The target was a roadblock/LC7 domain-containing protein from an unclassified Nocardiopsis, and the sequence used may be just one domain of it. Its binding site was mostly helical, joining a stretch early in the chain with another near the end. The binder was a 122-residue nanobody, numbered here sequentially rather than by an antibody scheme.

Target sequence: MSTTAIEPELRPPQRRTDAAAFPDSAPHIHALVQVLAQLVNDNGAQAGVVFGRDGLYLARAGMDQVRAERTAAALSSLRQLASGIARQQRRGTVETVLVRYQHGAVVVTPITDGAAAALVVGEAVSVQEAARALSLFAEAAEGLLPPPQSPFVSRTAETGARV

Starting nanobody: QVQLVETGGGLVQAGGSLRLSCAASGNVRTIIFNGWYRQAPGKQRELVAAITSKGTAFYADSVQGRFTISRDNAKNAVYLQMNSLTPEDTAVYFCNAFVSGKRAGRVSELYWGQGTQVTVSS

Backbone model:
């Protein structure tokens, strides 16, 4: 329920490893921010965000820091749930998560195992075109992301075994 | 459609230099991102360098200080200057271009070249 309606003044201090706060100190993040911002603008989206598995954003466009923090945390949780569903369905990995509202949508696509991107769009933007643009952005941005997390979390004998 | 063609690969001695070129032709629109990637036999493709439409450049740690990416908007070309080459730089090098979509029927596209072989001998 629903103590989450409030603003995130209690959010733990974020380690400044991300270019979202200081783009010039991390060239890969600076490049990511520039490409995301241009993607948002050119596709008529309202906002965009790149976020990690830890729920922290790496890049934002069209939203302030508070919204980006809240959005990244929520979408990271949603992505984890979608991944759990995909494993249960045994239909491959999640390519797109769509939340469609009365007056817009949010499209989420993975970039890597540890990171994803989202576009927030209004009614005038085709969700299909937004999803395509975001998927191409994810492909282009994959190499710009920080090194992946420890590989031992993703070592699963169940998929690599001949079982 | 846009076609990307890489040139400038070849065989070079360790310590030498090569300059790769990637020229875009066709109905080229604003390119918002260019990347150079490489793939050595048996390895996954990795990003080596990238440059945005605003000129911000990124380099993989393994090539930082030895490689320089640049672009010439008038020629729709992107370049990779590779200095102080070592045998570990041996790979097929690919370029790409991300062209953002705009309203009025233009869609986003990510174009890839066919690749050019770079071989660095000891």
């Amino acid at each position: 329920m629903s103590t989450t309606a409030i603003e995130p003044e209690l959010r733990p201090p974020q380690r400044r490893t991300d270019a979202a706060a200081f783009p010039d100190s991390a060239p890969h993040i600076h490049a990511l921010v520039q490409v995301l911002a241009q993607l948002v603008n050119d596709n008529g989206a309202q906002a965009g965000v790149v976020f990690g598995r830890d729920g922290l954003y790496l890049a934002r466009a069209g939203m302030d820091q508070v919204r980006a923090e809240r959005t990244a945390a929520a979408l990271s949780s949603l992505r984890q749930l979608a991944s759990g569903i995909a494993r249960q369905q045994r239909r491959g990995t999640v390519e797109t998560v769509l939340v469609r509202y009365q007056h817009g949508a949010v499209v989420v696509t993975p970039i890597t195992d540890g990171a994803a991107a989202a576009l927030v769009v209004g009614e005038a933007v085709s969700v299909q075109e937004a999803a395509r643009a975001l998927s191409l952005f994810a492909e282009a941005a994959e190499g710009l992301l920080p090194p992946p997390q420890s590989p031992f979390v993703s070592r699963t004998a169940e998929t690599g075994a001949r079982v | 459609q846009v076609q990307l063609v890489e040139t400038g690969g070849g065989l070079v001695q360790a310590g030498g230099s090569l300059r790769l070129s990637c020229a875009a032709s066709g109905n080229v629109r604003t390119i918002i991102f260019n990347g150079w990637y490489r793939q050595a036999p048996g390895k996954q493709r990795e990003l080596v360098a990238a440059i945005t439409s605003k000129g911000t450049a990124f380099y993989a740690d393994s090539v930082q200080g030895r490689f320089t990416i640049s672009r010439d908007n008038a020629k729709n070309a992107v370049y990779l200057q590779m200095n102080s080459l070592t045998p570990e730089d041996t790979a097929v090098y690919f370029c790409n271009a991300f062209v953002s979509g705009k309203r009025a029927g233009r869609v986003s596209e990510l174009y890839w070249g066919q690749g050019t072989q770079v071989t660095v001998s000891s």

All structures and binding outcomes here were computed, and none was checked by experiment.

In the starting model, the binder's CDR2 lay along the target's His28 to Gln38, while Phe33 in CDR1 reached the target's Val35, Ala140 and Leu144. CDR3 spanned both helical stretches. Each round altered the baseline, meaning the best design so far, and was compared with it.

Round 1 tried F58H with F98W, and predicted binding dropped sharply. In the baseline, the binder's Phe58 (CDR2) rested on the target's His28 and Leu144, and its Phe98 (CDR3) sat among the target's Val35, Leu39, Leu136, Phe137 and Ala140. The variant could not be placed reliably on the target. Tryptophan may have been too bulky for that hydrophobic patch, or histidine too polar for its spot, but the pairing hid which mattered. Neither was kept.

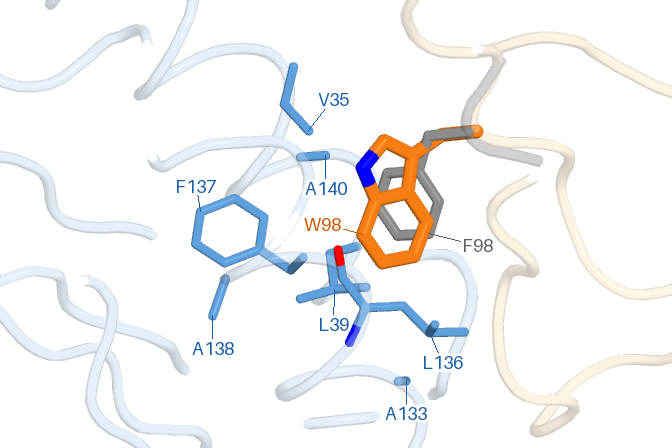
F98W with the variant laid onto the earlier pose, showing the old side chain in gray, the new in orange, and target residues including Val35, Leu136 and Phe137 in blue. Dashes in these pictures mark polar contacts in a single prediction; only those that persist from model to model count as bonds in the text.

In round 2, the thing to know about S100P was that it greatly weakened the modelled interaction. The binder's Ser100, in CDR3, had hydrogen-bonded to the target's Asp42, whereas proline only leaned against it. Proline has no hydroxyl or backbone NH to offer and restricts a loop's shape, which may explain the cost. New contacts from the binder's Arg103 and Ser108 did not compensate, and serine stayed.

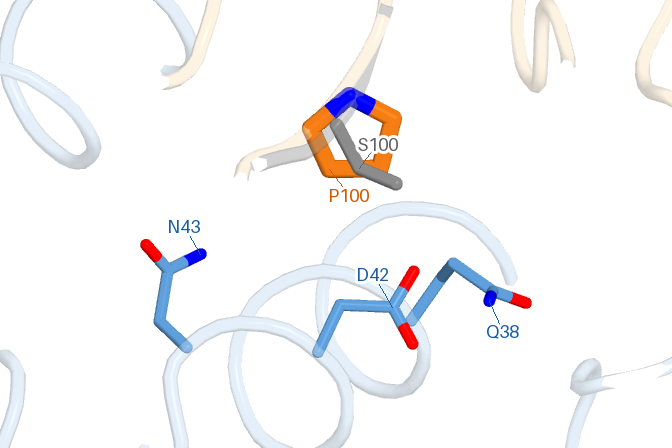
S100P near the target's Gln38, Asp42 and Asn43, with the old binder laid onto the new pose.

For round 3, the change was K54E and the verdict a poorer predicted binder. Position 54, in CDR2, lay against the target's Gln34 with either side chain, and the binder's Val107 picked up contact with the target's Glu129. The charge was reversed, but the contacts did not explain the loss. Lysine was retained.

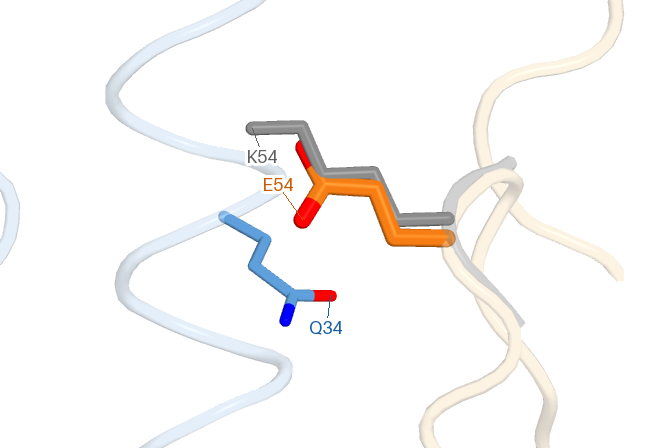
K54E beside the target's Gln34.

The computed binding call for F33Y in round 4 was essentially no change. Tyrosine preserved the ring's contacts with the target's Val35, Ala140 and Leu144 and added a hydrogen bond to the backbone of Ala140. A new hydrogen bond often just replaces one to water, which may be why it brought no advantage. The baseline kept phenylalanine.

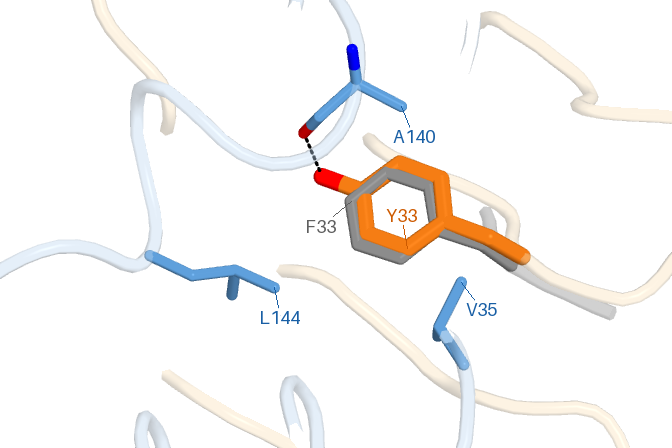
F33Y among the target's Val35, Ala140 and Leu144.

Following F58V and S108M in round 5, the binder was expected to bind more tightly. At position 58, the smaller valine traded the target's Leu144 for Pro27 while keeping His28, and the binder's Thr56 also met Pro27. In CDR3, Ser108 had touched the target's Ala133. Methionine instead reached the target's Leu39 and Asp42, and its backbone hydrogen-bonded to the target's Arg132.

A long, flexible, nonpolar side chain plausibly covered Leu39 well, though neither change could be credited alone. The gain came even though the binder's Ser53 lost a hydrogen bond to the target's Gln38 and its Phe98 lost touch with Leu39. Both changes entered the baseline.

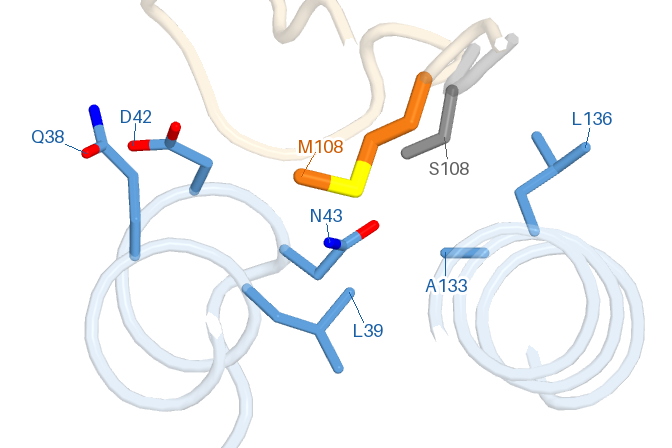
S108M near the target's Leu39, Asp42, Ala133 and Leu136.

Round 6 tried A57K, and binding rose, according to the model. This CDR2 position only grazed the target's Pro27, whether as alanine or as lysine. Far from the change, the binder's Leu110 gained contact with the target's Leu136. No direct interaction accounted for the improvement, so any effect was probably indirect. Lys57 was carried forward alongside Val58 and Met108.

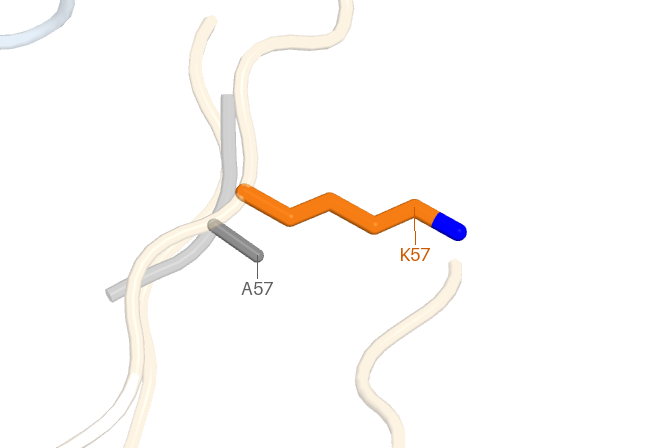
A57K, with no target residue near enough to be drawn.

The point about S100I, in round 7, was that it weakened the predicted interaction. Isoleucine touched the target's Asp42 but could not reproduce serine's hydrogen bond. The binder also lost the bond from its Gly101 backbone to Asp42 and the contact between its Leu110 and the target's Leu136, although its Arg106 formed a salt bridge with Asp42. A bulky hydrocarbon seemed a poor neighbor for that carboxylate, and the change was dropped.

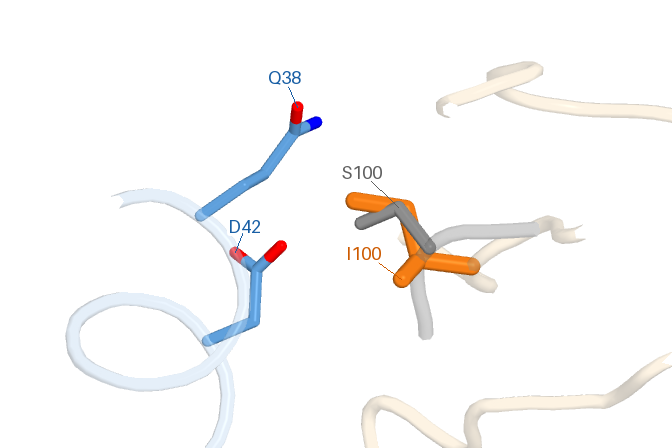
S100I beside the target's Gln38 and Asp42.

Round 8 paired I32L with S100D, and the computed verdict was an impaired binder. In CDR1, Ile32 had touched the target's Val35 and Gln38, but leucine reached only Gln38. The binder's new Asp100 put a negative charge close to the target's Asp42, and the hydrogen bonds from positions 100 and 101 disappeared. Repulsion was a plausible cause, though the reduced packing could also have contributed. The baseline stood.

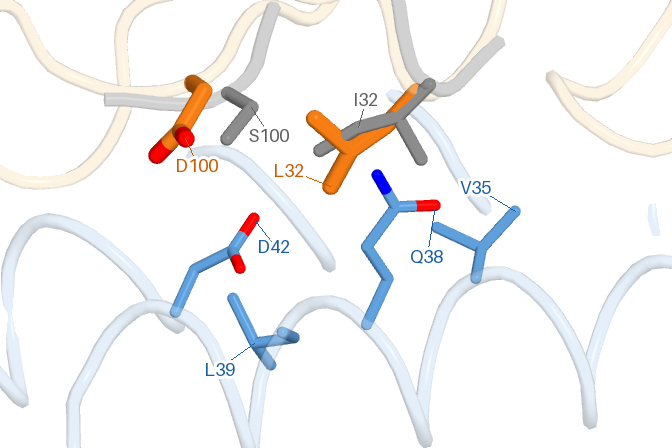
I32L and S100D with the target's Val35, Gln38, Leu39 and Asp42.

In round 9, the call for F98E was a large loss in predicted binding. The binder's Phe98 had rested on the target's Val35, Leu136, Phe137 and Ala140. With glutamate, the nanobody took a different pose, in which residue 98 touched the target's Pro27 and hydrogen-bonded to its His28. Burying a charge among nonpolar groups is costly, which probably made the original arrangement untenable. Phenylalanine remained.

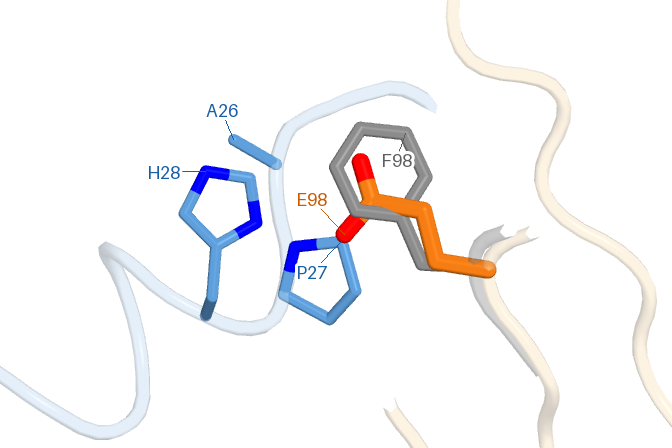
F98E near the target's Ala26, Pro27 and His28, with the old binder laid onto the new pose.

After F33L and S100T in round 10, the binder was expected to hold about as tightly as the baseline. Its Leu33 kept the target's Val35 and Leu144 and added Ala140, suggesting that an aromatic ring was not essential there. Its Thr100 touched the target's Asp42, but the hydrogen bonds from positions 100 and 101 were gone. Unless the two changes offset each other, a small, neutral, polar residue at 100 mattered more than those particular bonds. Neither change was adopted.

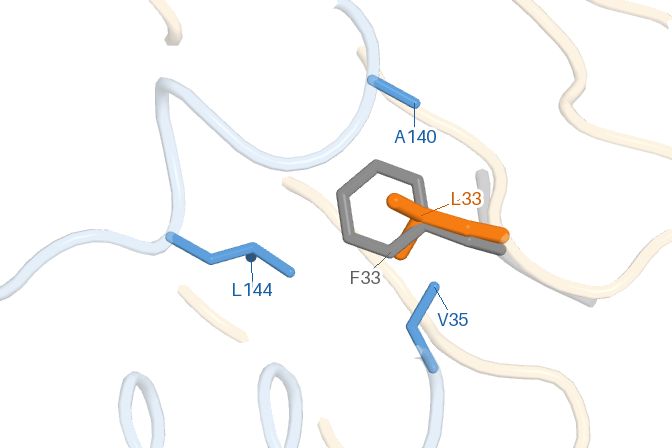
F33L among the target's Val35, Ala140 and Leu144.

Round 11 tried L110I, and modelled binding fell steeply. In CDR3, Leu110 had lain against the target's Leu136 and Glu139, and isoleucine kept both and added Ala140. The binder's Gly101 lost its bond to the target's Asp42, but that had also happened in round 10 without an overall penalty. The contacts therefore left the drop unexplained, although isoleucine's branch next to the backbone may have strained the fit. Leucine stayed.

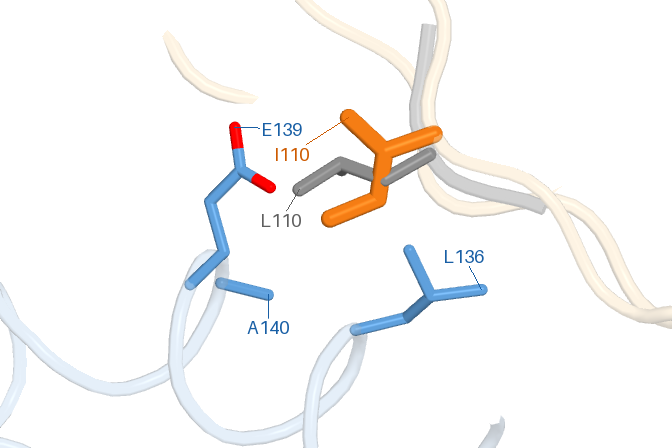
L110I against the target's Leu136, Glu139 and Ala140.

Round 12 revisited K54E, which on this baseline left the predicted interaction about the same. Glutamate again lay against the target's Gln34, as lysine had. In CDR3, Gly101 lost its bond to the target's Asp42, Ser100 packed against that residue, and Arg106 approached the target's like-charged Arg132. Set beside round 3, this suggested that the cost of a change could depend on the rest of the binder. It was not adopted.

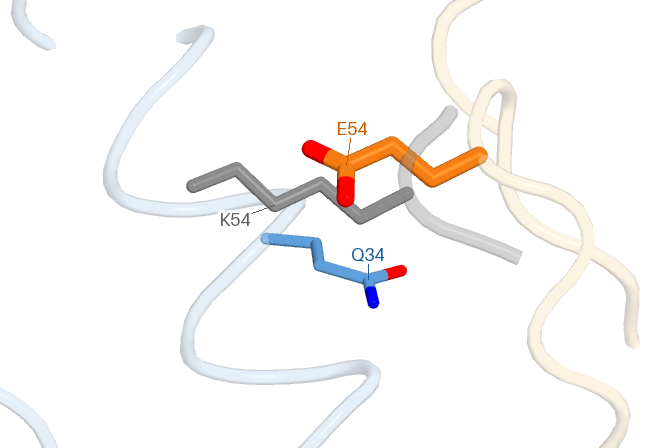
K54E next to the target's Gln34.

Round 13's entry was K102E, judged an equivalent binder by the model. Lys102, in CDR3, had rested against the target's Asp42, while glutamate made only glancing contact. Opposite charges might have looked valuable here, but the lysine had formed no salt bridge, and the flexible replacement could presumably keep its distance. The baseline was unchanged.

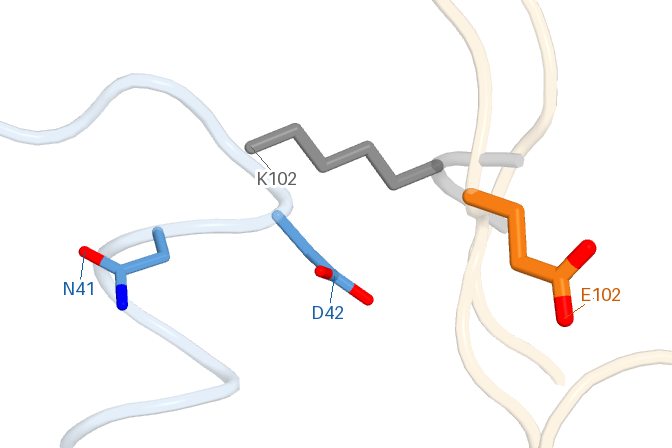
K102E near the target's Asn41 and Asp42.

For G101F in round 14, the predicted call was no real change. The binder's Gly101 had bonded through its backbone to the target's Asp42, whereas phenylalanine found no lasting contact. The binder's Val107 now touched Asp42, and its Arg106 lay against the target's Arg132 despite their like charges. This part of CDR3 seemed able to rearrange at little cost. Glycine was kept.

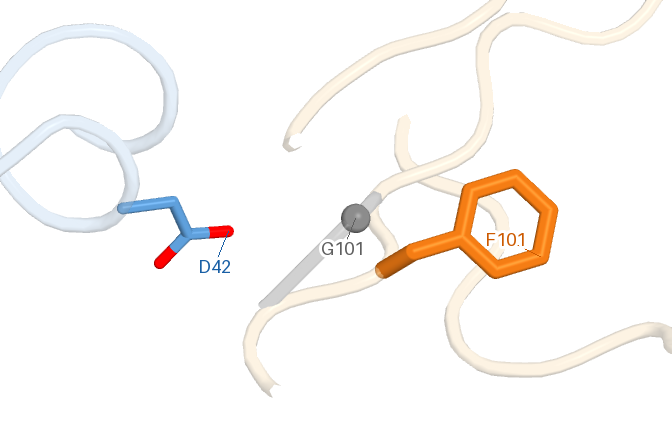
G101F with the target's Asp42.

With K54E and G105T in round 15, the binder was expected to bind much as the baseline did. Its Glu54 added a hydrogen bond to the target's Gln34 while still packing against it, and its Leu110 lost contact with the target's Leu136. Position 105, in CDR3, had no persistent partner as either glycine or threonine. Once again, an extra hydrogen bond came without a net gain, and the pair was set aside.

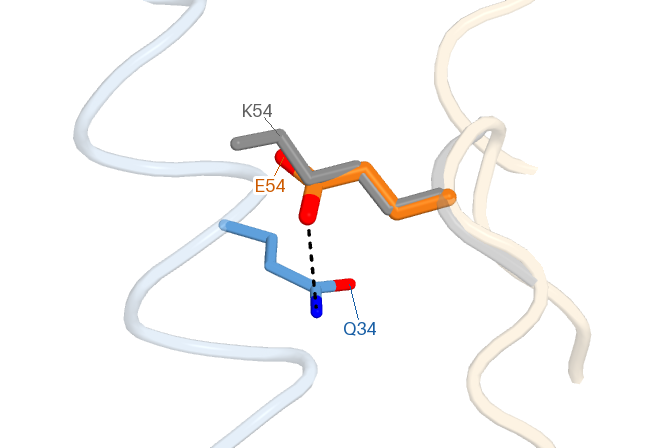
K54E alongside the target's Gln34.

Round 16 tried K102D, and computed binding held steady. The short aspartate gave up lysine's contact with the target's Asp42, and the binder's Ser100 lost its hydrogen bond to the same residue. Since both acidic replacements were tolerated, positive charge at 102 apparently contributed little. Lysine stayed by default.

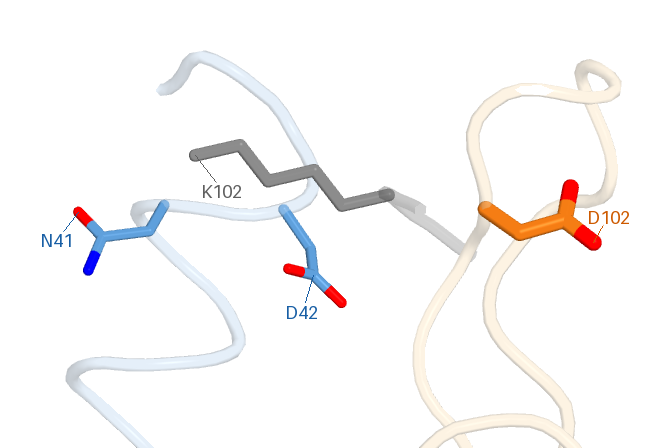
K102D near the target's Asn41 and Asp42.

The thing to know about M108F in round 17 was that it left the modelled interaction largely alone. Phenylalanine kept the target's Leu39 and Asp42 and added Asn43 and Ala133, but lost the backbone bond to Arg132. The binder's Leu110 traded the target's Leu136 for Ala140, and its Gly101 let go of Asp42. Position 108 seemed to accept either large nonpolar side chain, and methionine remained.

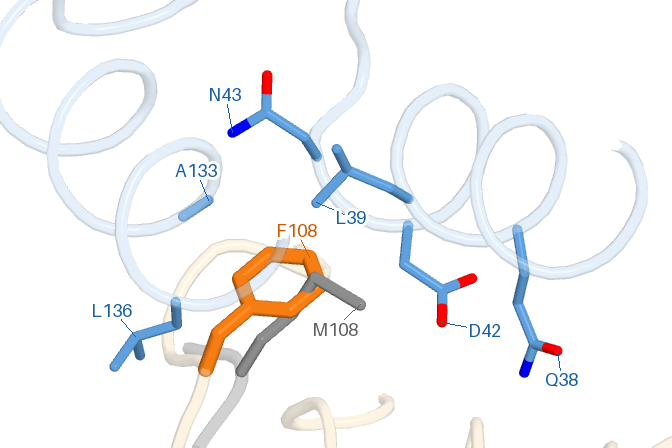
M108F among the target's Leu39, Asp42, Asn43 and Ala133.

Round 18 combined F33I with V58L, and the verdict was a much weaker predicted binder. The binder's Ile33 still touched the target's Val35 and Leu144. Its Leu58 kept the target's His28 but exchanged Pro27 for Leu144, the pattern seen with the original phenylalanine, and the pose shifted. Extra bulk at 58 or branching near the backbone at 33 could have been responsible, but the two were not separated. Both were discarded.

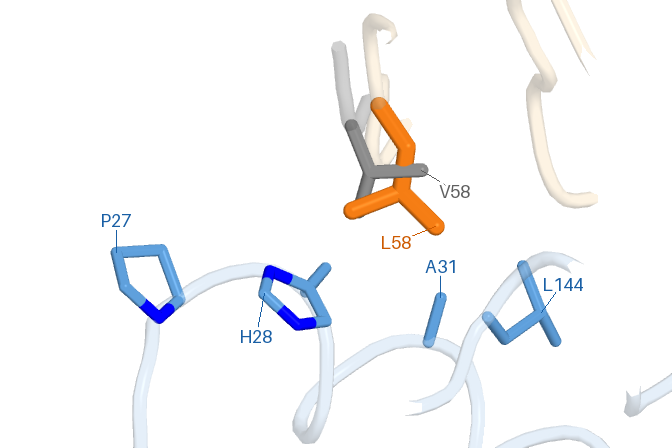
V58L near the target's Pro27, His28, Ala31 and Leu144.

The best design overall was thus the baseline from round 6, carrying A57K, F58V and S108M. Its interface was predicted with confidence, and its computed binding was far better than that of the starting nanobody.

Final nanobody: QVQLVETGGGLVQAGGSLRLSCAASGNVRTIIFNGWYRQAPGKQRELVAAITSKGTKVYADSVQGRFTISRDNAKNAVYLQMNSLTPEDTAVYFCNAFVSGKRAGRVMELYWGQGTQVTVSS

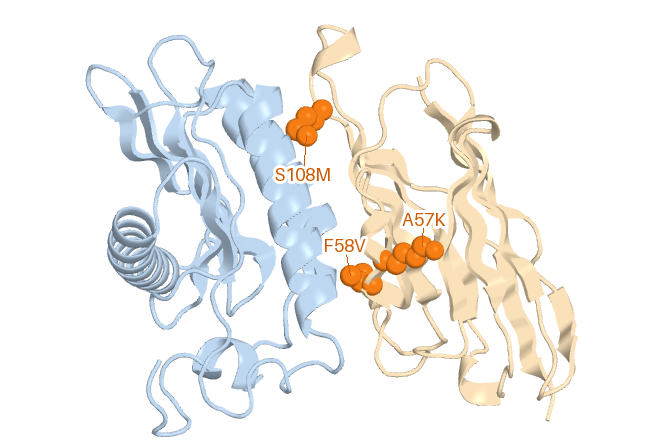
The whole final complex, with the target in pale blue, the binder in pale orange and the side chains that differ from the start as orange spheres.

Taken together, the predictions favored a binder that covered the nonpolar surface shared by the target's two helical stretches. That meant Phe98 against the target's Val35, Leu136, Phe137 and Ala140, and leucine at 110 against the target's Leu136 and Glu139. Position 33 took phenylalanine or tyrosine over the target's Val35 and Leu144, and apparently leucine too. Methionine or phenylalanine at 108 over the target's Leu39 was favored in company with Val58 beside the target's Pro27 and His28. Lys57 helped for reasons that stayed unclear.

Around that core, the predictions favored serine, or perhaps threonine, at binder position 100, facing the target's Asp42. The best model also kept hydrogen bonds from the binder's Thr52 and Thr56 to the target's Gln34, one from its Trp112 to the target's Glu139, and a salt bridge from its Glu109 to the target's Arg132, though none of these binder residues was varied. Positions 101, 102 and 105 looked permissive, as did 54 on the later baseline.

The predictions argued against an acid at binder position 98, proline or isoleucine at 100, and isoleucine at 110. Aspartate at 100, tryptophan at 98, leucine at 32, isoleucine at 33, and histidine or leucine at 58 were also suspect, but each had fared poorly only as one of a pair.